Residue edits in a minibinder against a bacterial RmuC-domain protein

Target, an RmuC-domain protein from Bacteria: MTQKKILYAKKDFVSDVKKHISDIAKKYILPEERTMDFALMYIPSESVYYEIANNQPLMDMSRDSRVYPVSPNTLYAHLQVLLLSFQGKELEEQSREVFRLLRAMQKDYEKIDEAIGTLGKHVTNAYNSMSTVATNVSQLGQKLDRTKKISAPEK
Starting binder, a minibinder of 66 residues: SFYIIVLVINAKNAKLFEKAMPAVLEAVEEAEANPDEEGTTEIVVPDEDGDEKDRVTVVVEFLDSD

Folding the sequences together gives this model.
């Protein structure tokens, strides 16, 4: 096989695989991150699989599209890796929710702390006002006592 | 030329897929043994209460490549 024929055959192969990956992705893969929507491109020939696996642009496209090439020898292991990846993603999402709740609780604490501070100021002001009232009552009482010492006019 | 078997797996969550995995592998073996029989197989998976309400869908399609 001449060098030009080998190059054309390899280019046709890569183009054909790219088309299949794209078609599979468009037909079956939803854009939702939380679902287990994926496709396995099962390639019974190990040699064909290795040609695809050694082509990094194809493997990058496959990963981005959730269309995963597998061979008979790699099928089970690949399924396990995908399962572990999704389990980890689910745990990461749960962790993010916990942190979001903690931040909300921090904000609530800050609001409560501020309100207690304000309440403290109001209690202090109320206490000072009571002192003023007590002084005024005492002064009024003294004025009333002086009136009692001043005998009723007798007329 | 060569052919490709497309296995589309739709599972509600990772736990369901893990429970369904043996049946998925069996579906692959059957597809390889019967290369002209495309189809959709639903695998019924019991939830934690034993109810069989959740399903994993496997779509088998054959693609030829030159």
């Amino acid at each position: 096989m001449t060098q030009k024929k080998i190059l054309y055959a390899k280019k046709d192969f890569v183009s054909d695989v790219k088309k299949h990956i794209s078609d599979i992705a468009k037909k079956y893969i939803l854009p939702e991150e939380r679902t287990m929507d994926f496709a396995l491109m099962y390639i019974p020939s190990e040699s064909v699989y290795y040609e695809i696996a050694n082509n990094q642009p194809l493997m990058d496209m496959s990963r981005d599209s959730r269309v995963y090439p597998v061979s008979p020898n790699t099928l089970y292991a690949h399924l396990q890796v995908l399962l572990l990846s999704f389990q980890g993603k689910e745990l990461e999402e749960q962790s993010r929710e916990v942190f979001r709740l903690l931040r909300a609780m921090q904000k609530d604490y800050e609001k409560i702390d501020e309100a207690i501070g304000t309440l403290g100021k109001h209690v202090t002001n109320a206490y000072n006002s009571m002192s003023t009232v007590a002084t005024n009552v005492s002064q009024l009482g003294q004025k009333l006592d002086r009136t009692k010492k001043i005998s009723a006019p007798e007329k | 030329s060569f052919y490709i078997i497309v296995l589309v797996i739709n599972a509600k969550n990772a736990k369901l897929f893990e429970k369904a995995m043996p049946a998925v592998l069996e579906a692959v073996e059957e597809a390889e043994a019967n290369p002209d029989e495309e189809g959709t197989t639903e695998i019924v998976v019991p939830d934690e209460d034993g109810d069989e309400k959740d399903r994993v869908t496997v779509v088998v399609e054959f693609l030829d490549s030159d």

The binding site on the target combined one exposed strand with several helices. The target strand ran through A39, L40, M41 and Y42. On one side of it lay a helical patch containing F13, H20, I24, K27 and Y28, and on the other a second helical patch containing L75, Y76, L79, L83, F86, Q87 and E90. Most of this surface was greasy, with a few charged and polar groups around it.

The starting binder met this site with three elements. Its strand 1 lay alongside the target strand, and the backbones of binder I5, L7 and I9 hydrogen-bonded with those of target Y42, L40 and F38. Its helix 1 covered the second helical patch, using A14, F17, E18, M21, L25 and V28, while E32 on the same helix hydrogen-bonded to target Y42. Its strand 3 reached the first patch, where binder E61 formed a salt bridge with target K27 and L63 touched target H20.

Nothing here was tested at the bench: the structures and the effects on binding are all computed by models. Each mutant below is compared with the working design, meaning the best-ranked design up to that point, which at the outset was the starting binder.

The first mutant carried T40->V + L63->I. Its predicted affinity was higher, and it became the working design. Binder residue 40, on strand 2, had no steady target contact before or after. Binder residue 63, on strand 3, had rested on target H20, and as isoleucine it touched both H20 and I24. The extra nonpolar contact may have helped, but the two edits were not separated.

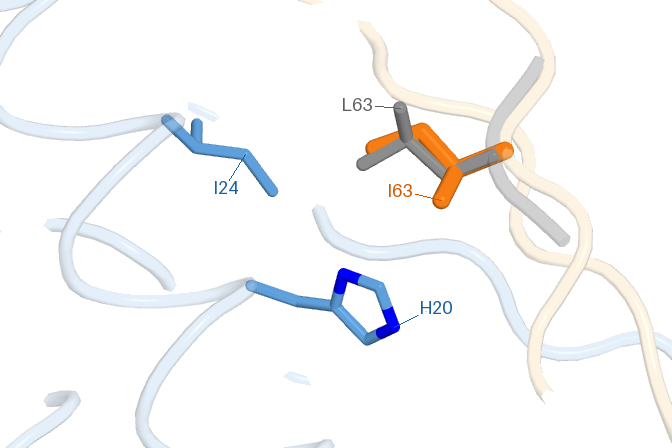
Close-up of binder L63->I beside target H20 and I24, with the old side chain in gray, the new one in orange and the target's residues in blue. In every panel, a dashed line is a polar contact in that particular model; the description keeps to bonds found in a majority of the models.

The next mutant carried A14->L + L25->V, both on helix 1. Predicted affinity was far lower, so the working design stayed as it was. Binder A14 had touched target F86 and Q87, and its backbone had hydrogen-bonded to target E90. L14 lost that hydrogen bond and met L83 and Q87 instead. Binder L25 had nestled against target L75, Y76 and L79, whereas the shorter V25 held no steady contact. Lost contact at both positions probably contributed, in shares that cannot be told apart.

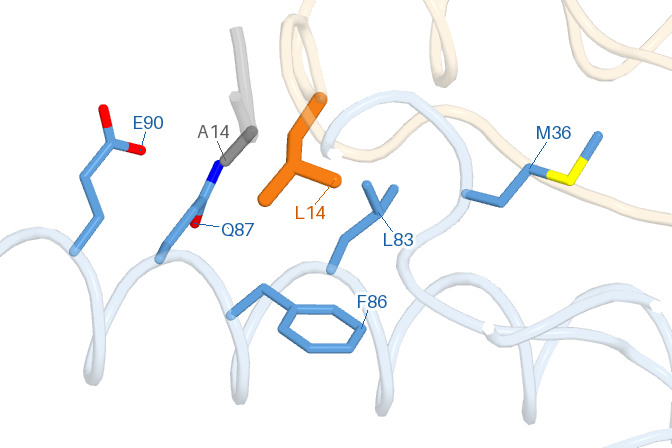
Close-up of binder A14->L with target M36, L83, F86, Q87 and E90.

Then came I9->V + S65->L. This mutant had lower predicted affinity and was not kept. Binder I9, on strand 1, had touched target F38 and L40. V9 kept its backbone hydrogen bond with F38 but lost the contact with L40. On strand 3, binder S65 had hydrogen-bonded to target H20, and L65 only grazed D16, V17 and H20. A leucine side chain cannot hydrogen-bond, which may be part of the cost, though either edit could be responsible.

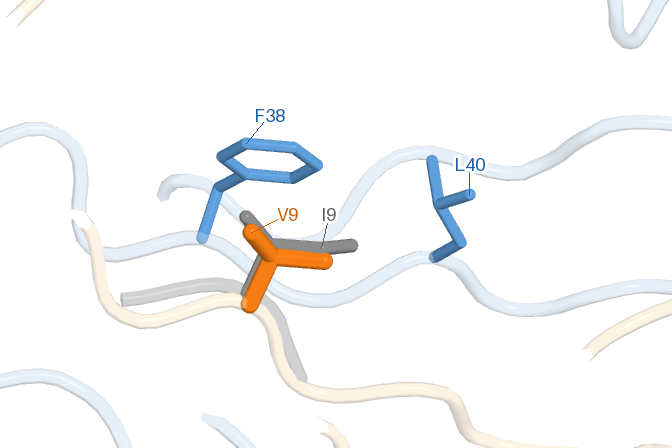
Close-up of binder I9->V with target F38 and L40.

A single edit followed, A11->P, in the loop before helix 1. Predicted affinity was lower, and the working design was retained. The backbone of binder A11 had hydrogen-bonded with the backbone of target M36. P11 lost that bond, although it gained contact with target F86. Proline has no backbone N-H to offer, which probably explains the loss.

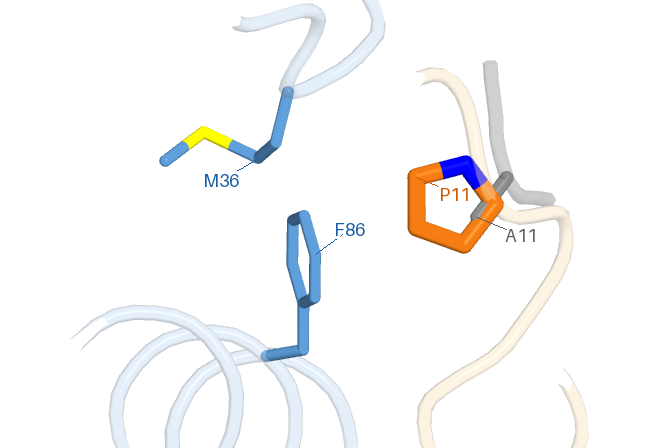
Close-up of binder A11->P with target M36 and F86.

The mutant K12->Q + E32->M ranked below the working design, with lower predicted affinity, and was set aside. Binder residue 12, in the loop, lay lightly against target R34 and T35 and did much the same as glutamine. At the far end of helix 1, binder E32 had both hydrogen-bonded to target Y42 and rested on it. M32 kept only the nonpolar contact. The missing hydrogen bond is a plausible reason, but the K12 edit was present too.

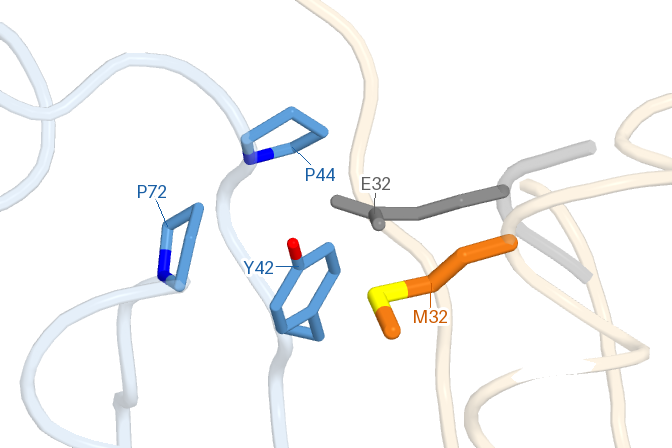
Close-up of binder E32->M with target Y42, P44 and P72.

With I9->L + I63->F, predicted affinity again came out lower, and neither edit was carried forward. At binder position 9, leucine kept the backbone hydrogen bond with target F38 and the contacts with F38 and L40. At position 63, the larger phenylalanine still touched target H20 but no longer I24. That lost contact may have mattered, but the pair does not show which edit did the harm.

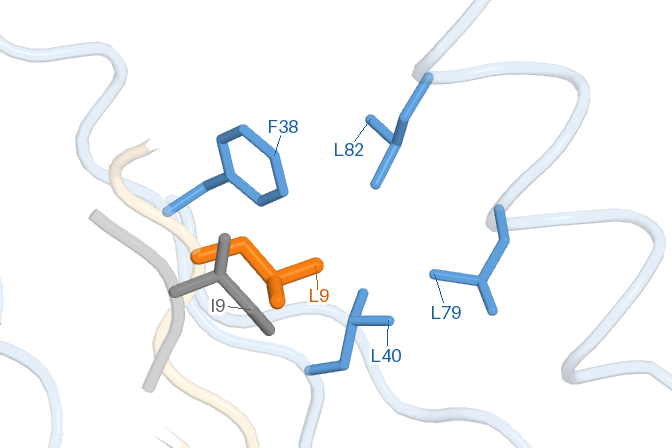
Close-up of binder I9->L with target F38, L40, L79 and L82.

The edit L7->F, in the middle of strand 1, left predicted affinity about the same, so the working design kept its leucine. The backbone hydrogen bond between binder residue 7 and target L40 was intact. The phenylalanine side chain touched target L40, as leucine had, and also reached Y42. One nonpolar side chain had replaced another on a nonpolar surface, which fits the small effect.

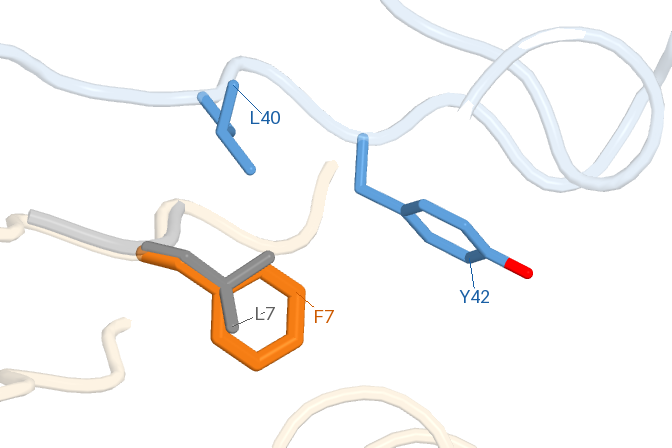
Close-up of binder L7->F with target L40 and Y42.

Helix 1 was edited again in A14->E. This mutant was predicted to have lower affinity, and A14 stayed. Glutamate gained a hydrogen bond to target Q87 and contact with L83. It lost the backbone hydrogen bond to target E90 and the contact with F86, and its negative charge sat close to that of E90. Repulsion between the like charges probably outweighed the new hydrogen bond.

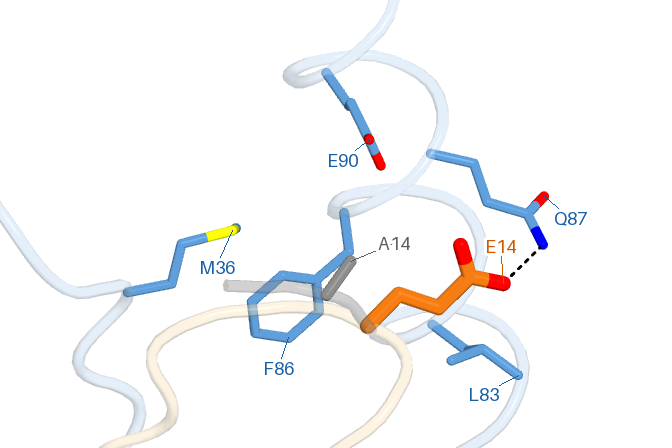
Close-up of binder A14->E with target M36, L83, F86, Q87 and E90.

In L25->E + I63->V, predicted affinity was lower and the working design did not change. Binder L25 had been in firm contact with target L75, Y76 and L79, and E25 merely brushed them. On strand 3, the smaller V63 lost target I24 and only grazed H20. A charged side chain is poorly suited to a greasy patch, so E25 is a likely contributor, though V63 may have added to the loss.

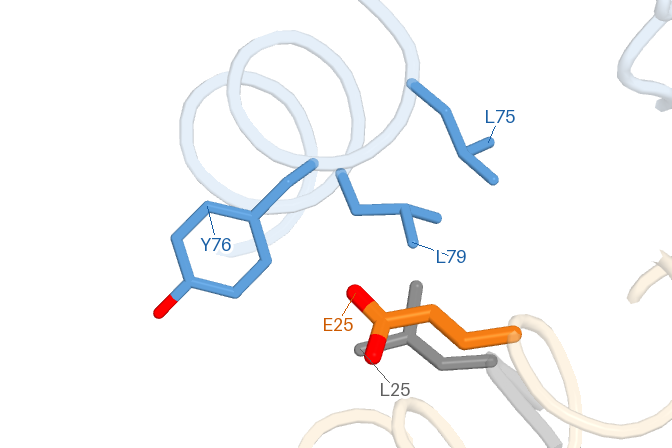
Close-up of binder L25->E with target L75, Y76 and L79.

The mutant V28->A + V59->T had higher predicted affinity, and both edits were carried into the working design. On helix 1, binder A28 kept its contact with target Y42 but lost L75. On strand 3, binder T59 touched target Y28 more lightly than valine had. Elsewhere, binder M21 gained contact with target Y76, E32 with P44, and E61 with Y28. Those gains might account for the result, but the edited positions themselves lost contact, so the explanation remains open.

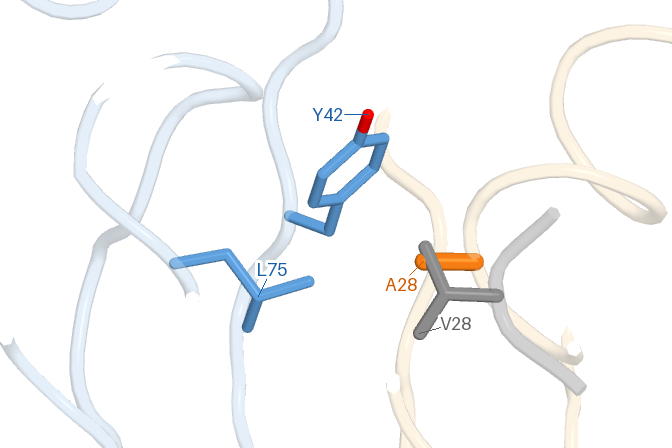
Close-up of binder V28->A with target Y42 and L75.

Strand 1 was edited next, with V8->W. Predicted affinity was about unchanged, and the valine was kept. Binder V8 had rested on target Y28. The tryptophan side chain touched both Y28 and A39 and hydrogen-bonded to the backbone of Y28. The contacts do not explain why these additions brought no predicted gain.

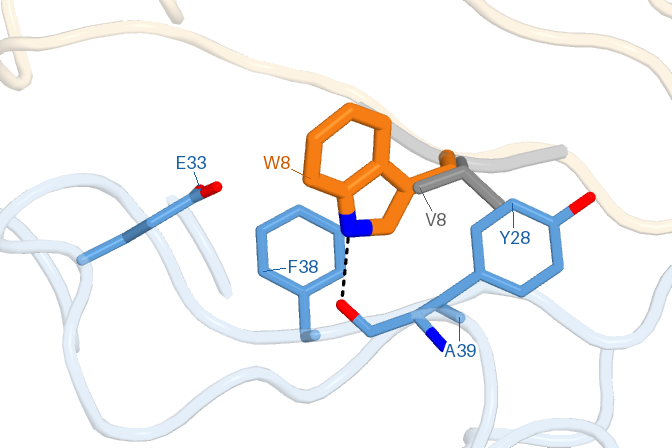
Close-up of binder V8->W with target Y28, E33, F38 and A39.

The mutant L7->K + E32->P had far lower predicted affinity and was dropped. Binder K7 kept the backbone hydrogen bond with target L40, but its side chain lost the nonpolar contacts with L40 and Y42. Binder P32 lost both the hydrogen bond to target Y42 and the contact with P44. A charged lysine suits a nonpolar surface badly, but the pair does not divide the blame between the two positions.

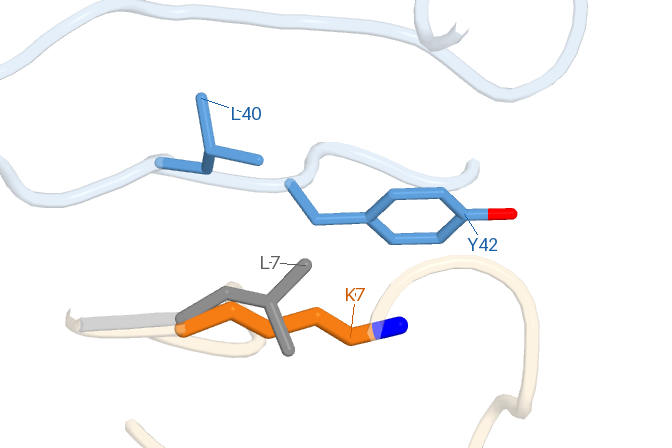
Close-up of binder L7->K with target L40 and Y42.

For L25->S + E61->I, predicted affinity was roughly level with the working design, which was left alone. Binder S25 only skimmed target L75 and Y76. On strand 3, I61 gave up the salt bridge with target K27 and the hydrogen bond to Y28, keeping just its contact with Y28. On contacts alone a drop would have seemed likely, and they do not explain its absence.

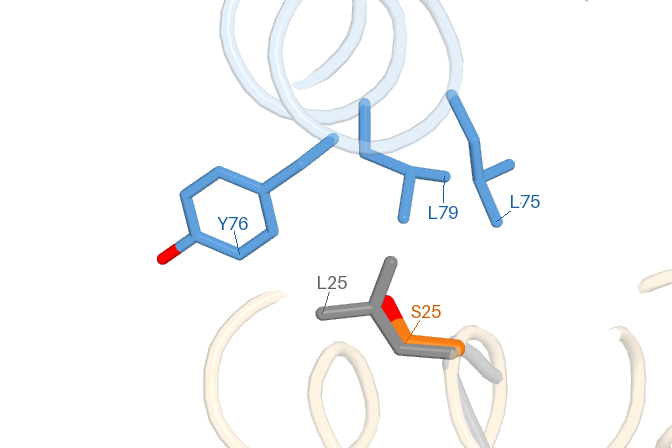
Close-up of binder L25->S with target L75, Y76 and L79.

Leucine returned at position 14 in A14->L + E61->K. Predicted affinity was lower, and the working design stood. Binder L14 touched target M36, L83, F86 and Q87, more than alanine had, but the backbone hydrogen bond to E90 was gone. K61 still touched target Y28 but lost the salt bridge with K27. Placing a positive charge where a negative one had paired with lysine probably hurt, though L14 may share the blame.

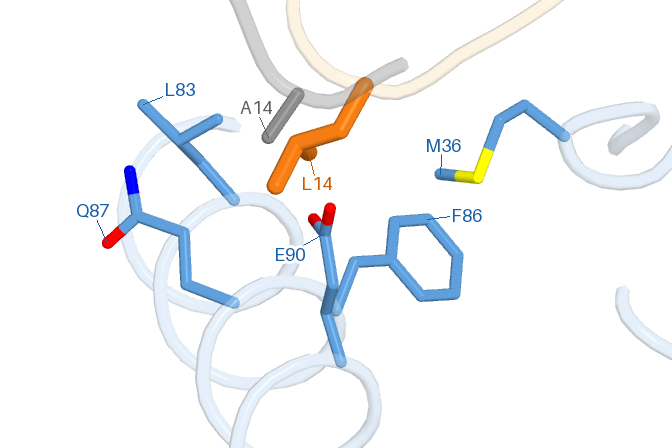
Close-up of binder A14->L, here made together with E61->K, with target M36, L83, F86, Q87 and E90.

The mutant Y3->M + L25->F was predicted to bind about as well as the working design, and neither edit was adopted. Near the start of strand 1, binder Y3 had only grazed target Y42, I43 and P44, and M3 did the same. On helix 1, F25 kept contact with target L75 but lost Y76 and L79. Position 25 remained nonpolar, which may be why little changed.

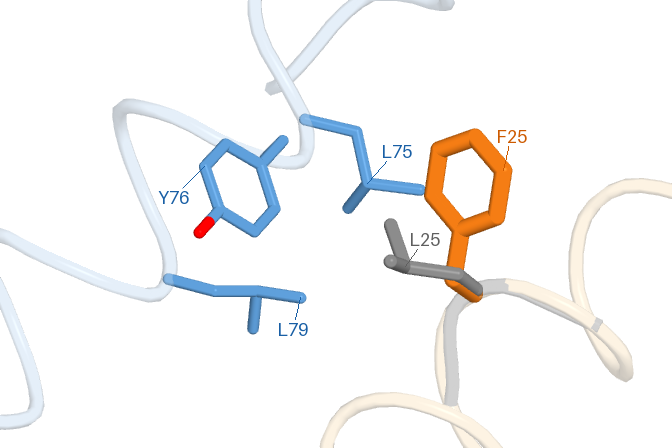
Close-up of binder L25->F with target L75, Y76 and L79.

With Y3->Q + F17->N, predicted affinity was lower, and the working design was unchanged. Binder Q3 grazed the same three target residues as tyrosine. On helix 1, F17 had been buried against target F38, L79, L82, L83 and F86, while N17 only brushed Q87. Nearby, binder A14 lost its hydrogen bond to E90 and E18 lost L83. Replacing a large aromatic side chain with a small polar one is the likelier cause, though the edits came together.

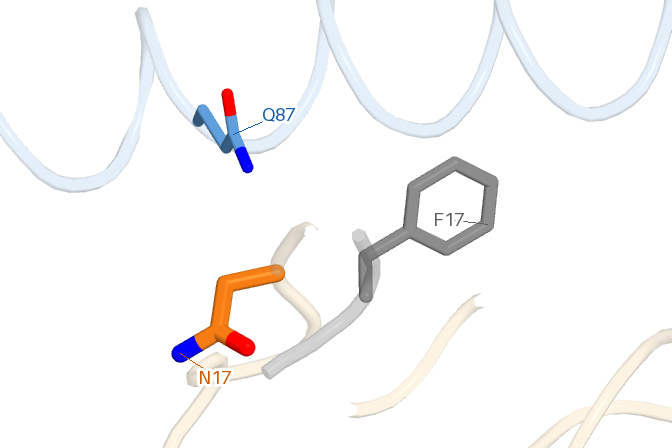
Close-up of binder F17->N near target Q87, with the old binder laid onto the new pose.

The loop edit N13->R left predicted affinity about where it was, and N13 was retained. Both asparagine and arginine sat only lightly against target F86 and E90. Arginine's positive charge could in principle attract E90, but no salt bridge appeared in the model, which fits the lack of change.

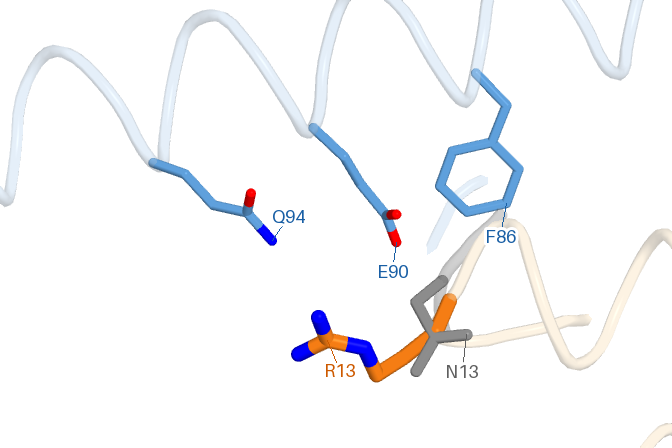
Close-up of binder N13->R with target F86, E90 and Q94.

In A11->F + E32->D, predicted affinity was again much the same, and the working design went on without either edit. Binder F11 kept the backbone hydrogen bond with target M36 and added contacts with M36, F38 and F86. D32 kept the hydrogen bond to target Y42 and touched Y42 rather than P44. Both positions held on to their hydrogen bonds, which may be why the pair was tolerated.

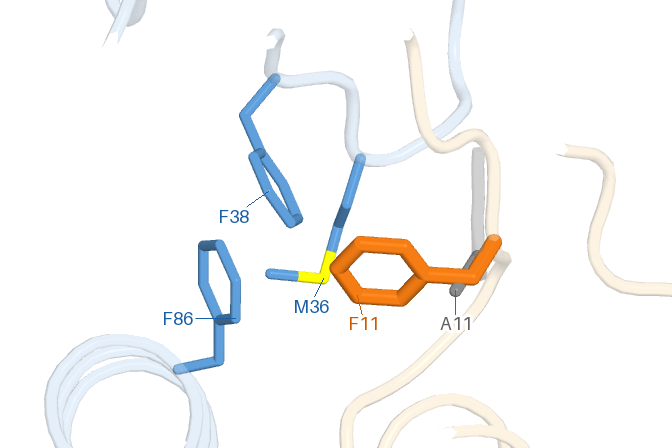
Close-up of binder A11->F with target M36, F38 and F86.

The edit V56->S, in a loop of the binder, gave higher predicted affinity and entered the working design. Neither valine nor serine at this position had a steady target contact. Elsewhere, binder V8 gained target A39, while L7 and I9 lost L40 and I63 lost H20. The contacts do not explain the gain.

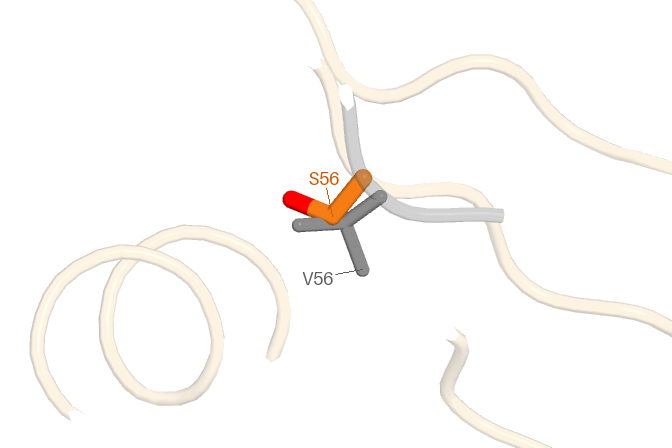
Close-up of binder V56->S, where no target residue is close enough to be drawn.

That mutant was the best design overall. It differed from the starting binder by T40->V, L63->I, V28->A, V59->T and V56->S, and its predicted affinity was far higher than the starting binder's.

Final binder: SFYIIVLVINAKNAKLFEKAMPAVLEAAEEAEANPDEEGVTEIVVPDEDGDEKDRSTVTVEFIDSD

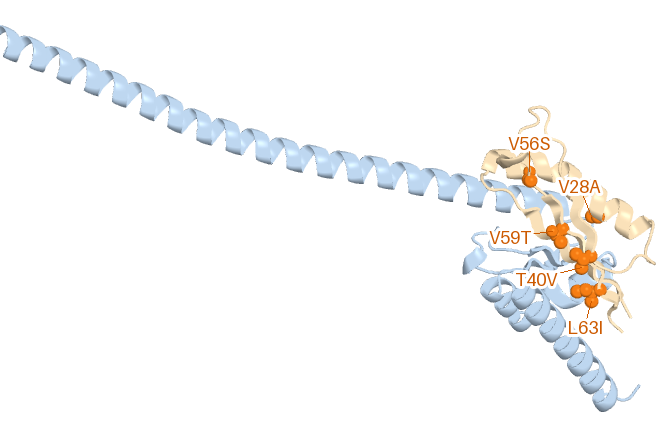
The whole final complex, with the target in pale blue, the binder in pale orange and the side chains that differ from the start as orange spheres.

What does this target want from a binder? The predictions favor a strand laid along target F38 to Y42, with nonpolar side chains facing the surface. At position 7, leucine and phenylalanine were about equal, while lysine appeared in a pair that fared far worse. Isoleucine is the safest choice at position 9, since valine and leucine there both belonged to losing pairs. At position 11, the backbone hydrogen bond to target M36 matters more than the side chain: proline alone was costly, while phenylalanine was tolerated alongside another edit.

On helix 1, the predictions favor a small residue at position 14, where the backbone can hydrogen-bond to target E90. Glutamate alone lowered predicted affinity, and leucine did no better in two pairs. A large aromatic at position 17 fits the greasy pocket around target F38, L83 and F86, though the evidence against asparagine comes from a pair. Leucine at position 25 makes good contacts, but it is not strictly required, since pairs containing serine or phenylalanine held level. Glutamate and valine there appeared only in losing pairs. An acid at position 32 suits target Y42: aspartate was tolerated, while methionine and proline came in pairs that lost.

On strand 3, a negative charge at position 61 can pair with target K27. Isoleucine was tolerated there in a pair, so the clearer warning is against lysine, itself seen only in a pair. Isoleucine at position 63 looks better than valine or phenylalanine, and serine at 65 keeps a hydrogen bond to target H20, but these readings also rest on paired edits. Finally, V56->S raised predicted affinity with no target contact of its own, so positions away from the interface deserve attention too.